The starting design was a 113-residue nanobody directed at a peptidase C39-like domain-containing protein from Bacilli. Its structures, and every verdict on whether a change strengthened, weakened or preserved binding, came from computation rather than measurement.

Target sequence: MRVLLNVNGRSQYSSDIRPEYQNSACGPTTAHVILNYLCEDETIRTKDVNELYKFLGGTKIGLFKWRMIRNLRRLLGEDWCIEECTLTQAIEQLRLGNPVAMKFDVYFTGQFLKNYTPLYKYHWVPLIGYEIKDNELYLTIHDNGGRNRDSQIRTFKYDDNRKILSFVKIEKEKH

Starting nanobody, numbered sequentially along the chain: EVQLVESGGGVVQPGGSLRLSCVASRITVKGRRMAWYRQTPGNQRDWLATITRGGQKLYADSVKGRFTVSRDNAKNTVYLQMNSLRPEDTALYYCRDVWSDYWGQGTLVTVSS

In silico complex, binder last:
Amino acid sequence: MRVLLNVNGRSQYSSDIRPEYQNSACGPTTAHVILNYLCEDETIRTKDVNELYKFLGGTKIGLFKWRMIRNLRRLLGEDWCIEECTLTQAIEQLRLGNPVAMKFDVYFTGQFLKNYTPLYKYHWVPLIGYEIKDNELYLTIHDNGGRNRDSQIRTFKYDDNRKILSFVKIEKEKH
Amino acid sequence: EVQLVESGGGVVQPGGSLRLSCVASRITVKGRRMAWYRQTPGNQRDWLATITRGGQKLYADSVKGRFTVSRDNAKNTVYLQMNSLRPEDTALYYCRDVWSDYWGQGTLVTVSS
Repeated sequence: MRVLLNVNGRSQYSSDIRPEYQNSACGPTTAHVILNYLCEDETIRTKDVNELYKFLGGTKIGLFKWRMIRNLRRLLGEDWCIEECTLTQAIEQLRLGNPVAMKFDVYFTGQFLKNYTPLYKYHWVPLIGYEIKDNELYLTIHDNGGRNRDSQIRTFKYDDNRKILSFVKIEKEKH
Repeated sequence: EVQLVESGGGVVQPGGSLRLSCVASRITVKGRRMAWYRQTPGNQRDWLATITRGGQKLYADSVKGRFTVSRDNAKNTVYLQMNSLRPEDTALYYCRDVWSDYWGQGTLVTVSS
């Protein structure tokens, strides 16, 4: 079973992003990518990564998950459900055409253990797809780019990273 | 009040085809995430297909290659074309407006052997 959403990625190192933000802009970039994919409201869709960095409370050391959630709720209002969710809920979001904000964080989860080699130690990315092959779950992301390249689609094995992953769903609900 | 009305269900032999329709009112289907599900008695609704805001079509493995979701903006209608039907496709079929979480009342498909 495979789902892959046609999400346009974005580099957190793009020249229009303030140089002082770029190294810590993965959270705001992830939010920007997801909101541009989901929203028909042009006011929300036109907020750039610099604006989102400020609104979400980005810091030099990154964007805390609770700040992502709290500040997206403030930005989008009560018609939106912004909350941490399970892997099962994240897969359901993908099936319904919703990318999911996903975080790698070895530091907050305490996973500095020997021989644990996740894809990233700390990173926010838009989760855009999944595949189940031979009873193994693979997740597909935009990686938010590099200093001299645009975002790339990357696929990785969930079980190799599961201890440090968390998911934040972003969806509009009918009240 | 959003309304979704499914139609096109019926009785068909294995290997046959049906086209389900989901006519929307009080919303436009253009640019909306619309999904199809099915349900057998005593079971949860199973996701089958989604047509995304941009028109991308997503399918469950159980129906991929046999079912096609589409929309006709002029008729404000979403379709599920079902080919190569099997007895296990017998179910009540629902369309859903994902944004509002509005569901139709369903249309029954029976594939008799």

The nanobody sat across the target's N-terminal strand, two helix ends and a strand near the C terminus. Binder R33 in CDR1, T50 in CDR2, V98 in CDR3 and framework W47 gathered around target R95 to N98. Binder Q56, L58 and D61 lay along target residues between M1 and N6. Binder R53 reached target Y37 and E40, and binder W99 rested on target K172.

The first step was R33H/M34F/G54F. Binder R33 had hydrogen-bonded to target N98 and the L96 backbone and leaned on G97, while M34 and G54 had no lasting target contact. The variant was predicted to be better able to bind, and it became the best design so far. H33 kept the N98 bond and moved its backbone bond to target G97, F54 settled against target Y37, and F34 stayed out of contact. A compact polar ring and a new aromatic contact could both have helped, but this step could not apportion the credit.

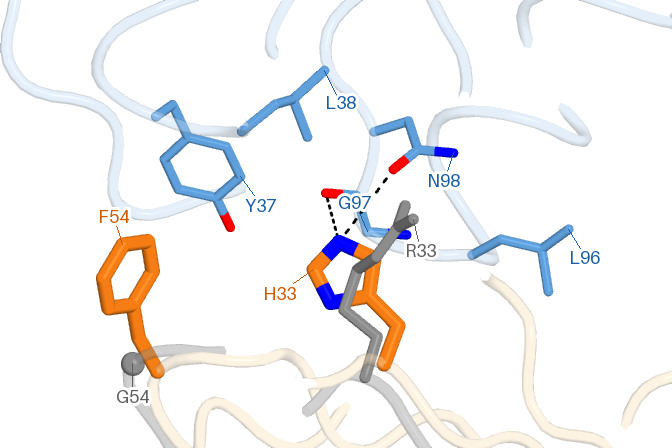
R33H and G54F near target Y37 and L96 to N98, with old side chains in gray, new ones in orange and target residues in blue. Here and below, any dashes link polar atoms that lie close in one sampled model; a bond that most other predictions lack is treated as absent in the text.

Next came T52L in CDR2, where the threonine had only grazed target Y37 and G97. In the prediction, this variant bound far worse and was dropped. It could not be placed reliably on the target. Leucine is larger and lacks a hydroxyl, so it may have fitted poorly in the loop or against the target.

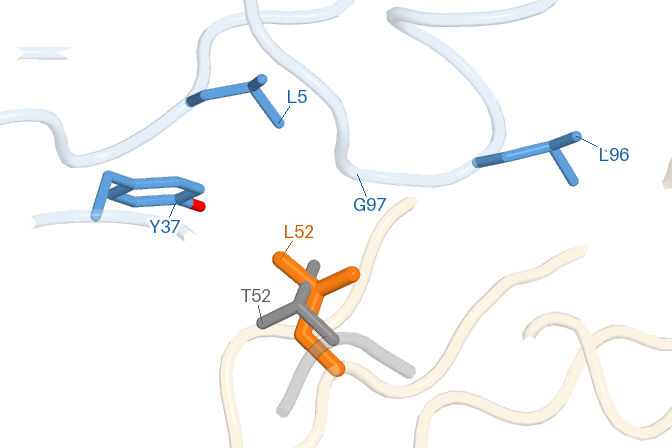
T52L beside target L5, Y37, L96 and G97.

D101N neutralized a CDR3 aspartate that had lain against target K174 and formed a salt bridge with it. Once it was made, the binder was expected to grip more tightly than the best design so far, and it was kept. N101 merely brushed target H175, and a salt bridge between binder R53 and target E40 also disappeared. These losses do not explain the gain, though exposed salt bridges often contribute little because water competes for both charges.

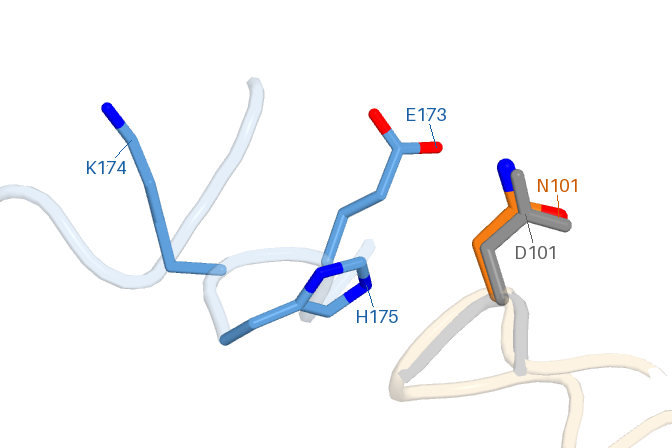
D101N beside target E173, K174 and H175.

H33R then restored the original arginine, replacing the histidine that bonded to target N98 and the G97 backbone. Computed affinity fell relative to the best design so far, so histidine stayed. The arginine bonded to target N98 and the L96 backbone but no longer lay against G97. Binder R53 gained a bond to the target L38 backbone and binder S100 a contact with target K174, without making up the difference. The shorter, more rigid histidine seemed to suit this turn better.

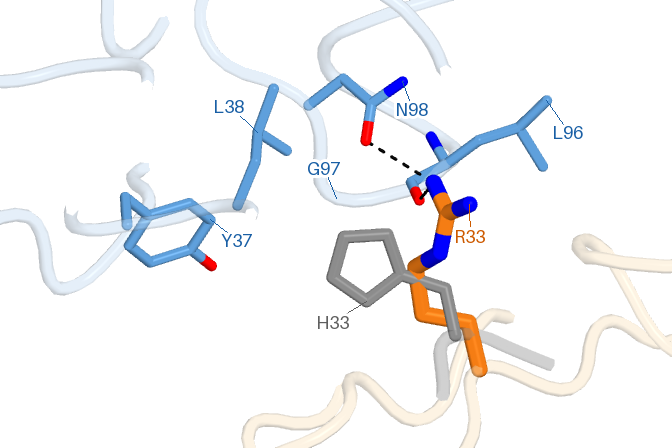
H33R near target L96, G97 and N98.

W99F shrank a CDR3 ring that by now rested on target E40 and K172, with its backbone bonded to that of target E173. Binding was modelled as stronger, and the substitution was carried forward. F99 lay against target L38, and its backbone bond shifted to K174. In the framework, binder Y37 gained contact with target L96, and binder W47 bonded to the target R95 backbone. The smaller ring probably found a more hydrophobic partner and let the nanobody seat more closely.

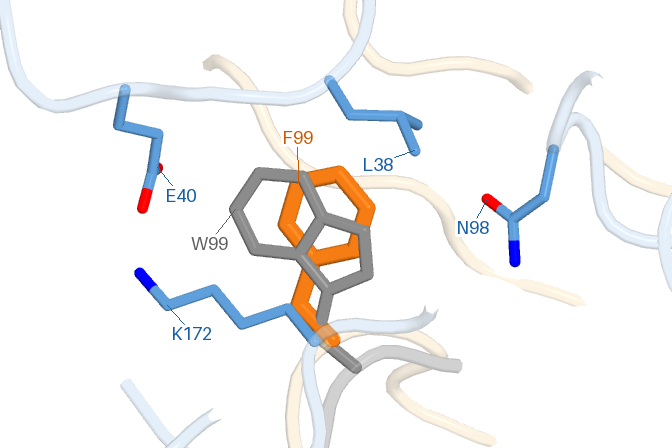
W99F among target L38, E40, N98 and K172.

The following step combined A35K/R53F/F99W. Binder A35 had been in light contact with target L96, R53 had bonded to the target Y37 backbone, and F99 had lain on target L38. Together the substitutions made predicted binding much weaker, and none was kept. No dependable complex emerged. A charge beside a leucine, a lost hydrogen-bond donor and the return of the less favored tryptophan were all plausible causes.

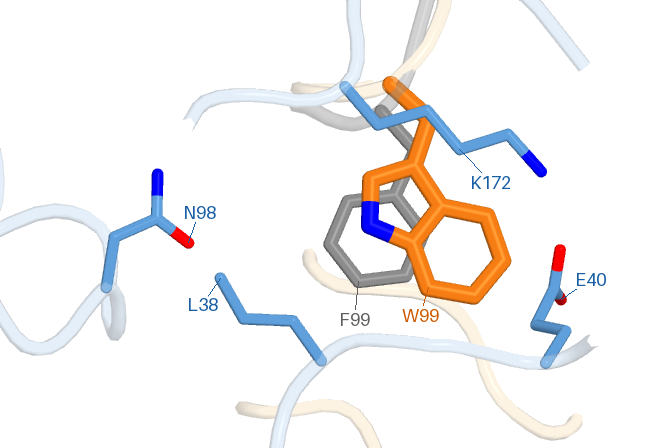
F99W near target L38, E40, N98 and K172, with the variant laid onto the earlier design's pose.

F99L exchanged the ring on target L38 for a branched aliphatic side chain. This was predicted to leave the binder far less able to bind, and phenylalanine remained. L99 only skimmed target N98 and K172 to K174, with neither the L38 contact nor the backbone bond. Since tryptophan had also done less well, the site appeared to favor a flat ring of moderate size, with hydrophobicity alone being insufficient.

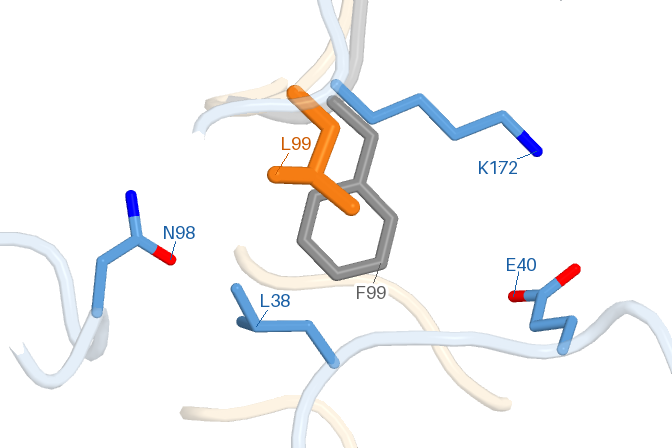
F99L among target L38, E40, N98 and K172.

H33R was then tried with F99 present, again removing the histidine bonded to target G97 and N98. The variant bound much worse in the model and was set aside. Arginine still touched G97 and bonded to N98, but made no bond to the target backbone. Binder F99 moved from target L38 to K172, while binder Y37 lost its contact with target L96 and binder W47 its bond to target R95. The long side chain apparently disturbed the seating that had come with F99, which may explain the heavier penalty this time.

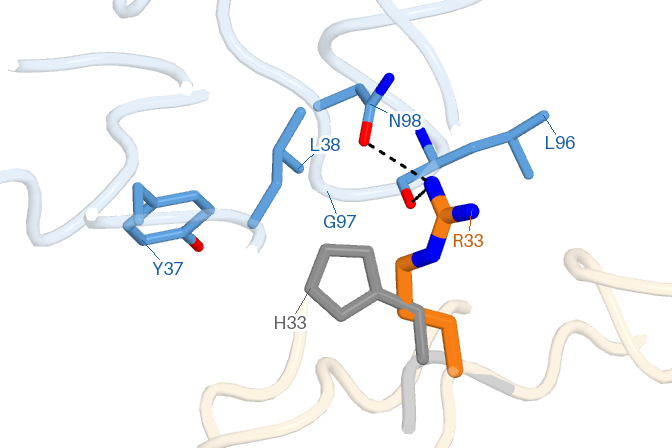
H33R, in the design carrying F99, near target L96, G97 and N98.

I27Y altered a CDR1 residue with no persistent target contact. With it, the binder was expected to hold the target far more loosely than the best design so far, so isoleucine was retained. The tyrosine made no regular contact either, leaving the result unexplained by the interface. One possibility is that I27 helped to shape CDR1.

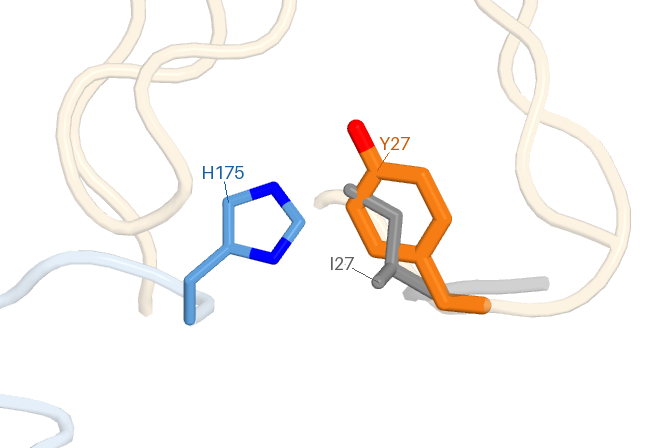
I27Y, with target H175 drawn.

Q56E changed the CDR2 glutamine that lay on target L5 and N6 and bonded to the backbones of L4 and N6. Predicted affinity dropped sharply, and the substitution was discarded. The variant had no well-defined position on the target. Glutamine's amide can both donate and accept hydrogen bonds along an exposed backbone. Glutamate has nearly the same shape but cannot donate, and its charge would probably be costly to bury there.

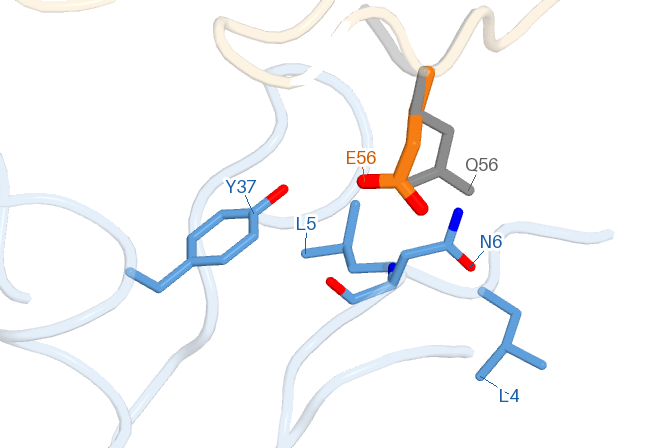
Q56E beside target L4, L5 and N6, with the variant laid onto the earlier design's pose.

In T50Q/F54A/S100R, the outgoing T50 had bonded to the target R95 backbone and touched L96, F54 had rested on target Y37, and S100 had grazed target K172 to K174. Computed binding was far weaker than that of the best design so far, which stood. No convincing arrangement was found. Lengthening residue 50, removing the ring at 54 and putting a positive charge near two target lysines could each have contributed.

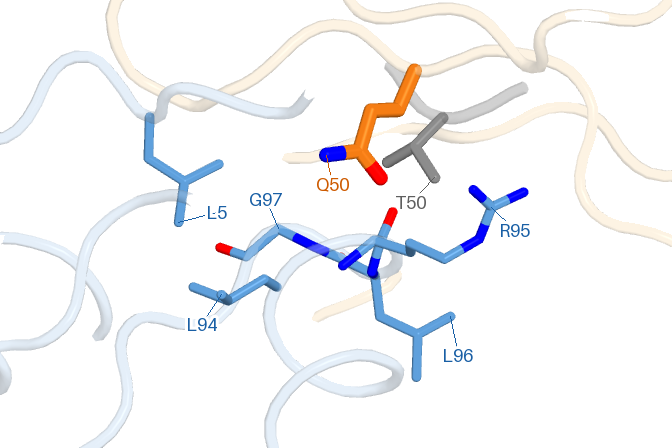
T50Q near target L5 and L94 to G97.

R53G removed the CDR2 side chain that bonded to the target Y37 backbone. It made modelled binding much weaker and was not adopted. G53 scarcely reached target D41, and although binder F54 gained contact with target E40, binder H33 lost its bond to target N98. Arginine likely suited the exposed carbonyls and nearby acidic residues at this helix end, and glycine may also have loosened the loop.

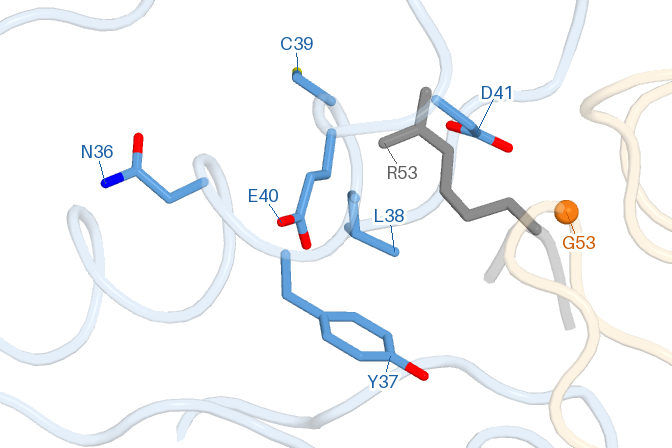
R53G beside target N36 to D41.

T52S trimmed a methyl group from the threonine that lightly touched target Y37 and G97. The variant was predicted to be far less able to bind, and threonine stayed. It yielded no trustworthy placement. With both a larger and a smaller replacement faring badly, threonine's branched shape probably supported CDR2 in a way its slight contacts did not reveal.

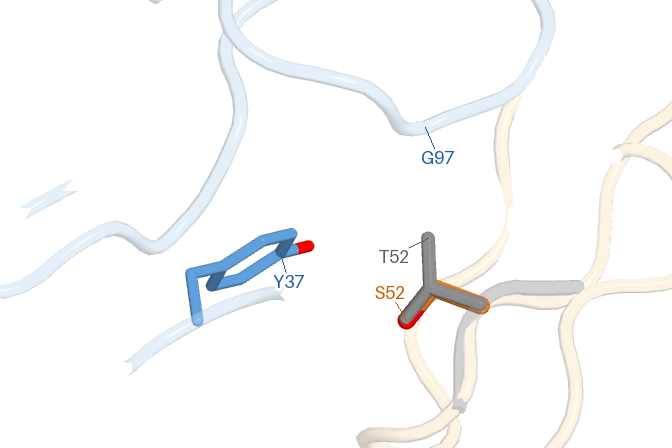
T52S near target Y37 and G97, with the variant laid onto the earlier design's pose.

R53S/F54L/V98Y replaced the two binder residues touching target Y37, along with the valine resting on target L96. This variant bound far worse by prediction and was abandoned. Its position on the target was uncertain. Losing R53 fitted the glycine result, but losing the F54 ring or crowding L96 with tyrosine might have mattered as much.

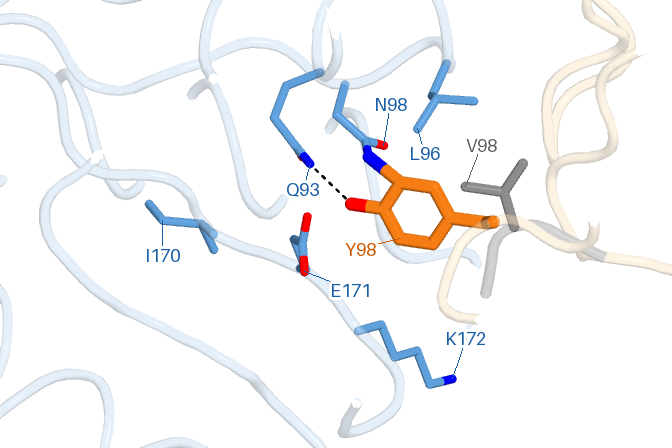
V98Y near target Q93, L96, N98 and I170 to K172.

R26T replaced a CDR1 arginine that had no sustained contact with the target. The binder was expected to grip about as tightly as the best design so far, which was left unchanged. Threonine also stayed clear of the target, suggesting that this side chain mattered little to the interface.

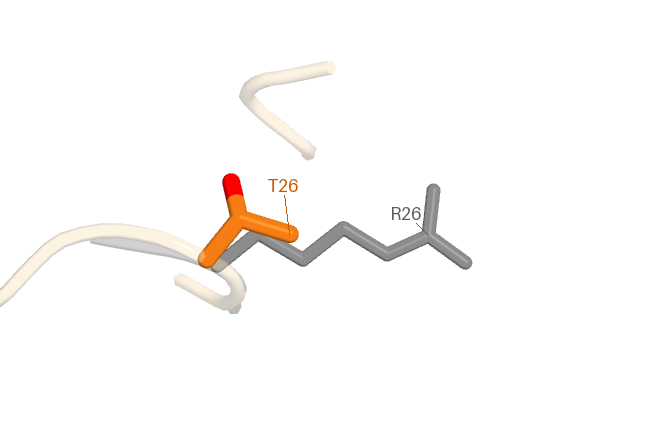
R26T, with no target residue close enough to be drawn.

R96E reversed the charge of a binder residue at the base of CDR3 that had just brushed target L96 and E171. Computed affinity fell steeply, and arginine was kept. No reliable complex was obtained. Repulsion from target E171 is a reasonable guess, as is disruption of the nanobody's own loop.

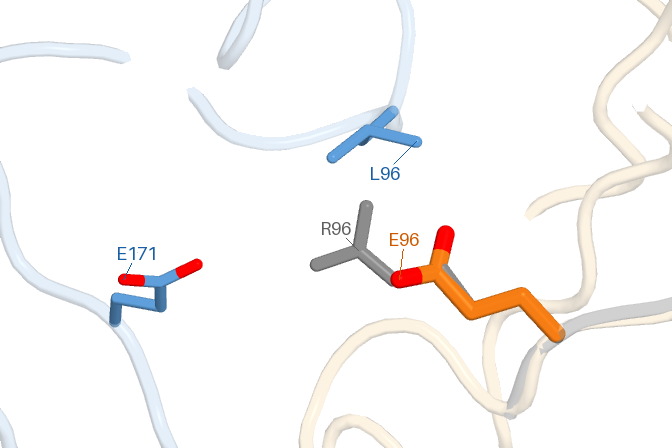
R96E near target L96 and E171, with the variant laid onto the earlier design's pose.

The best design overall carried R33H/M34F/G54F/W99F/D101N and was predicted to bind far better than the start. Its interface was modelled with confidence and included a salt bridge from binder R32 to target E40.

Final sequence: EVQLVESGGGVVQPGGSLRLSCVASRITVKGRHFAWYRQTPGNQRDWLATITRFGQKLYADSVKGRFTVSRDNAKNTVYLQMNSLRPEDTALYYCRDVFSNYWGQGTLVTVSS

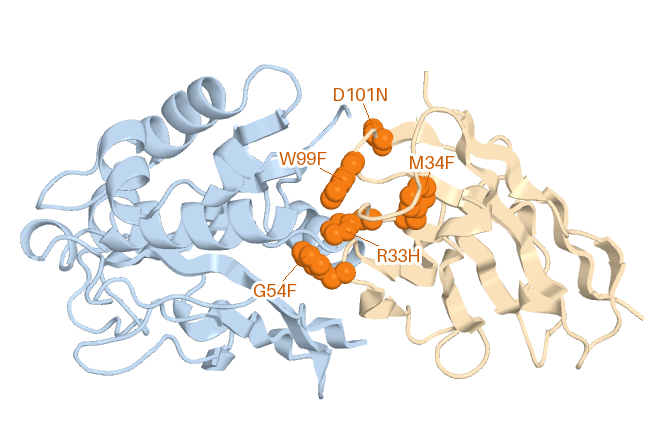
The whole final complex, with the target in pale blue, the binder in pale orange and side chains that differ from the start as orange spheres.

For this target, the predictions favored a binder that combines hydrogen bonds to exposed backbone with closely fitted hydrophobic contacts. Binder Y37, W47, T50 and V98 enclosed target R95 and L96, while binder L58 and D61 covered the N-terminal strand, though none of these was tested alone. Single substitutions supported a compact histidine at binder position 33 for target G97 and N98, threonine at 52, arginine at 53 for the target Y37 backbone, and a neutral amide at 56 for target L4 and N6. They also supported phenylalanine at 99 against target L38, and asparagine over aspartate at 101. Phenylalanine at 54 sat on target Y37, but its benefit was never isolated.

The predictions argued against acidic residues at binder positions 56 and 96, arginine at 33, glycine at 53, and leucine or tryptophan at 99. They also discouraged treating lightly contacting or noncontacting positions as free to change, since position 26 tolerated its substitution but 27 and 52 did not.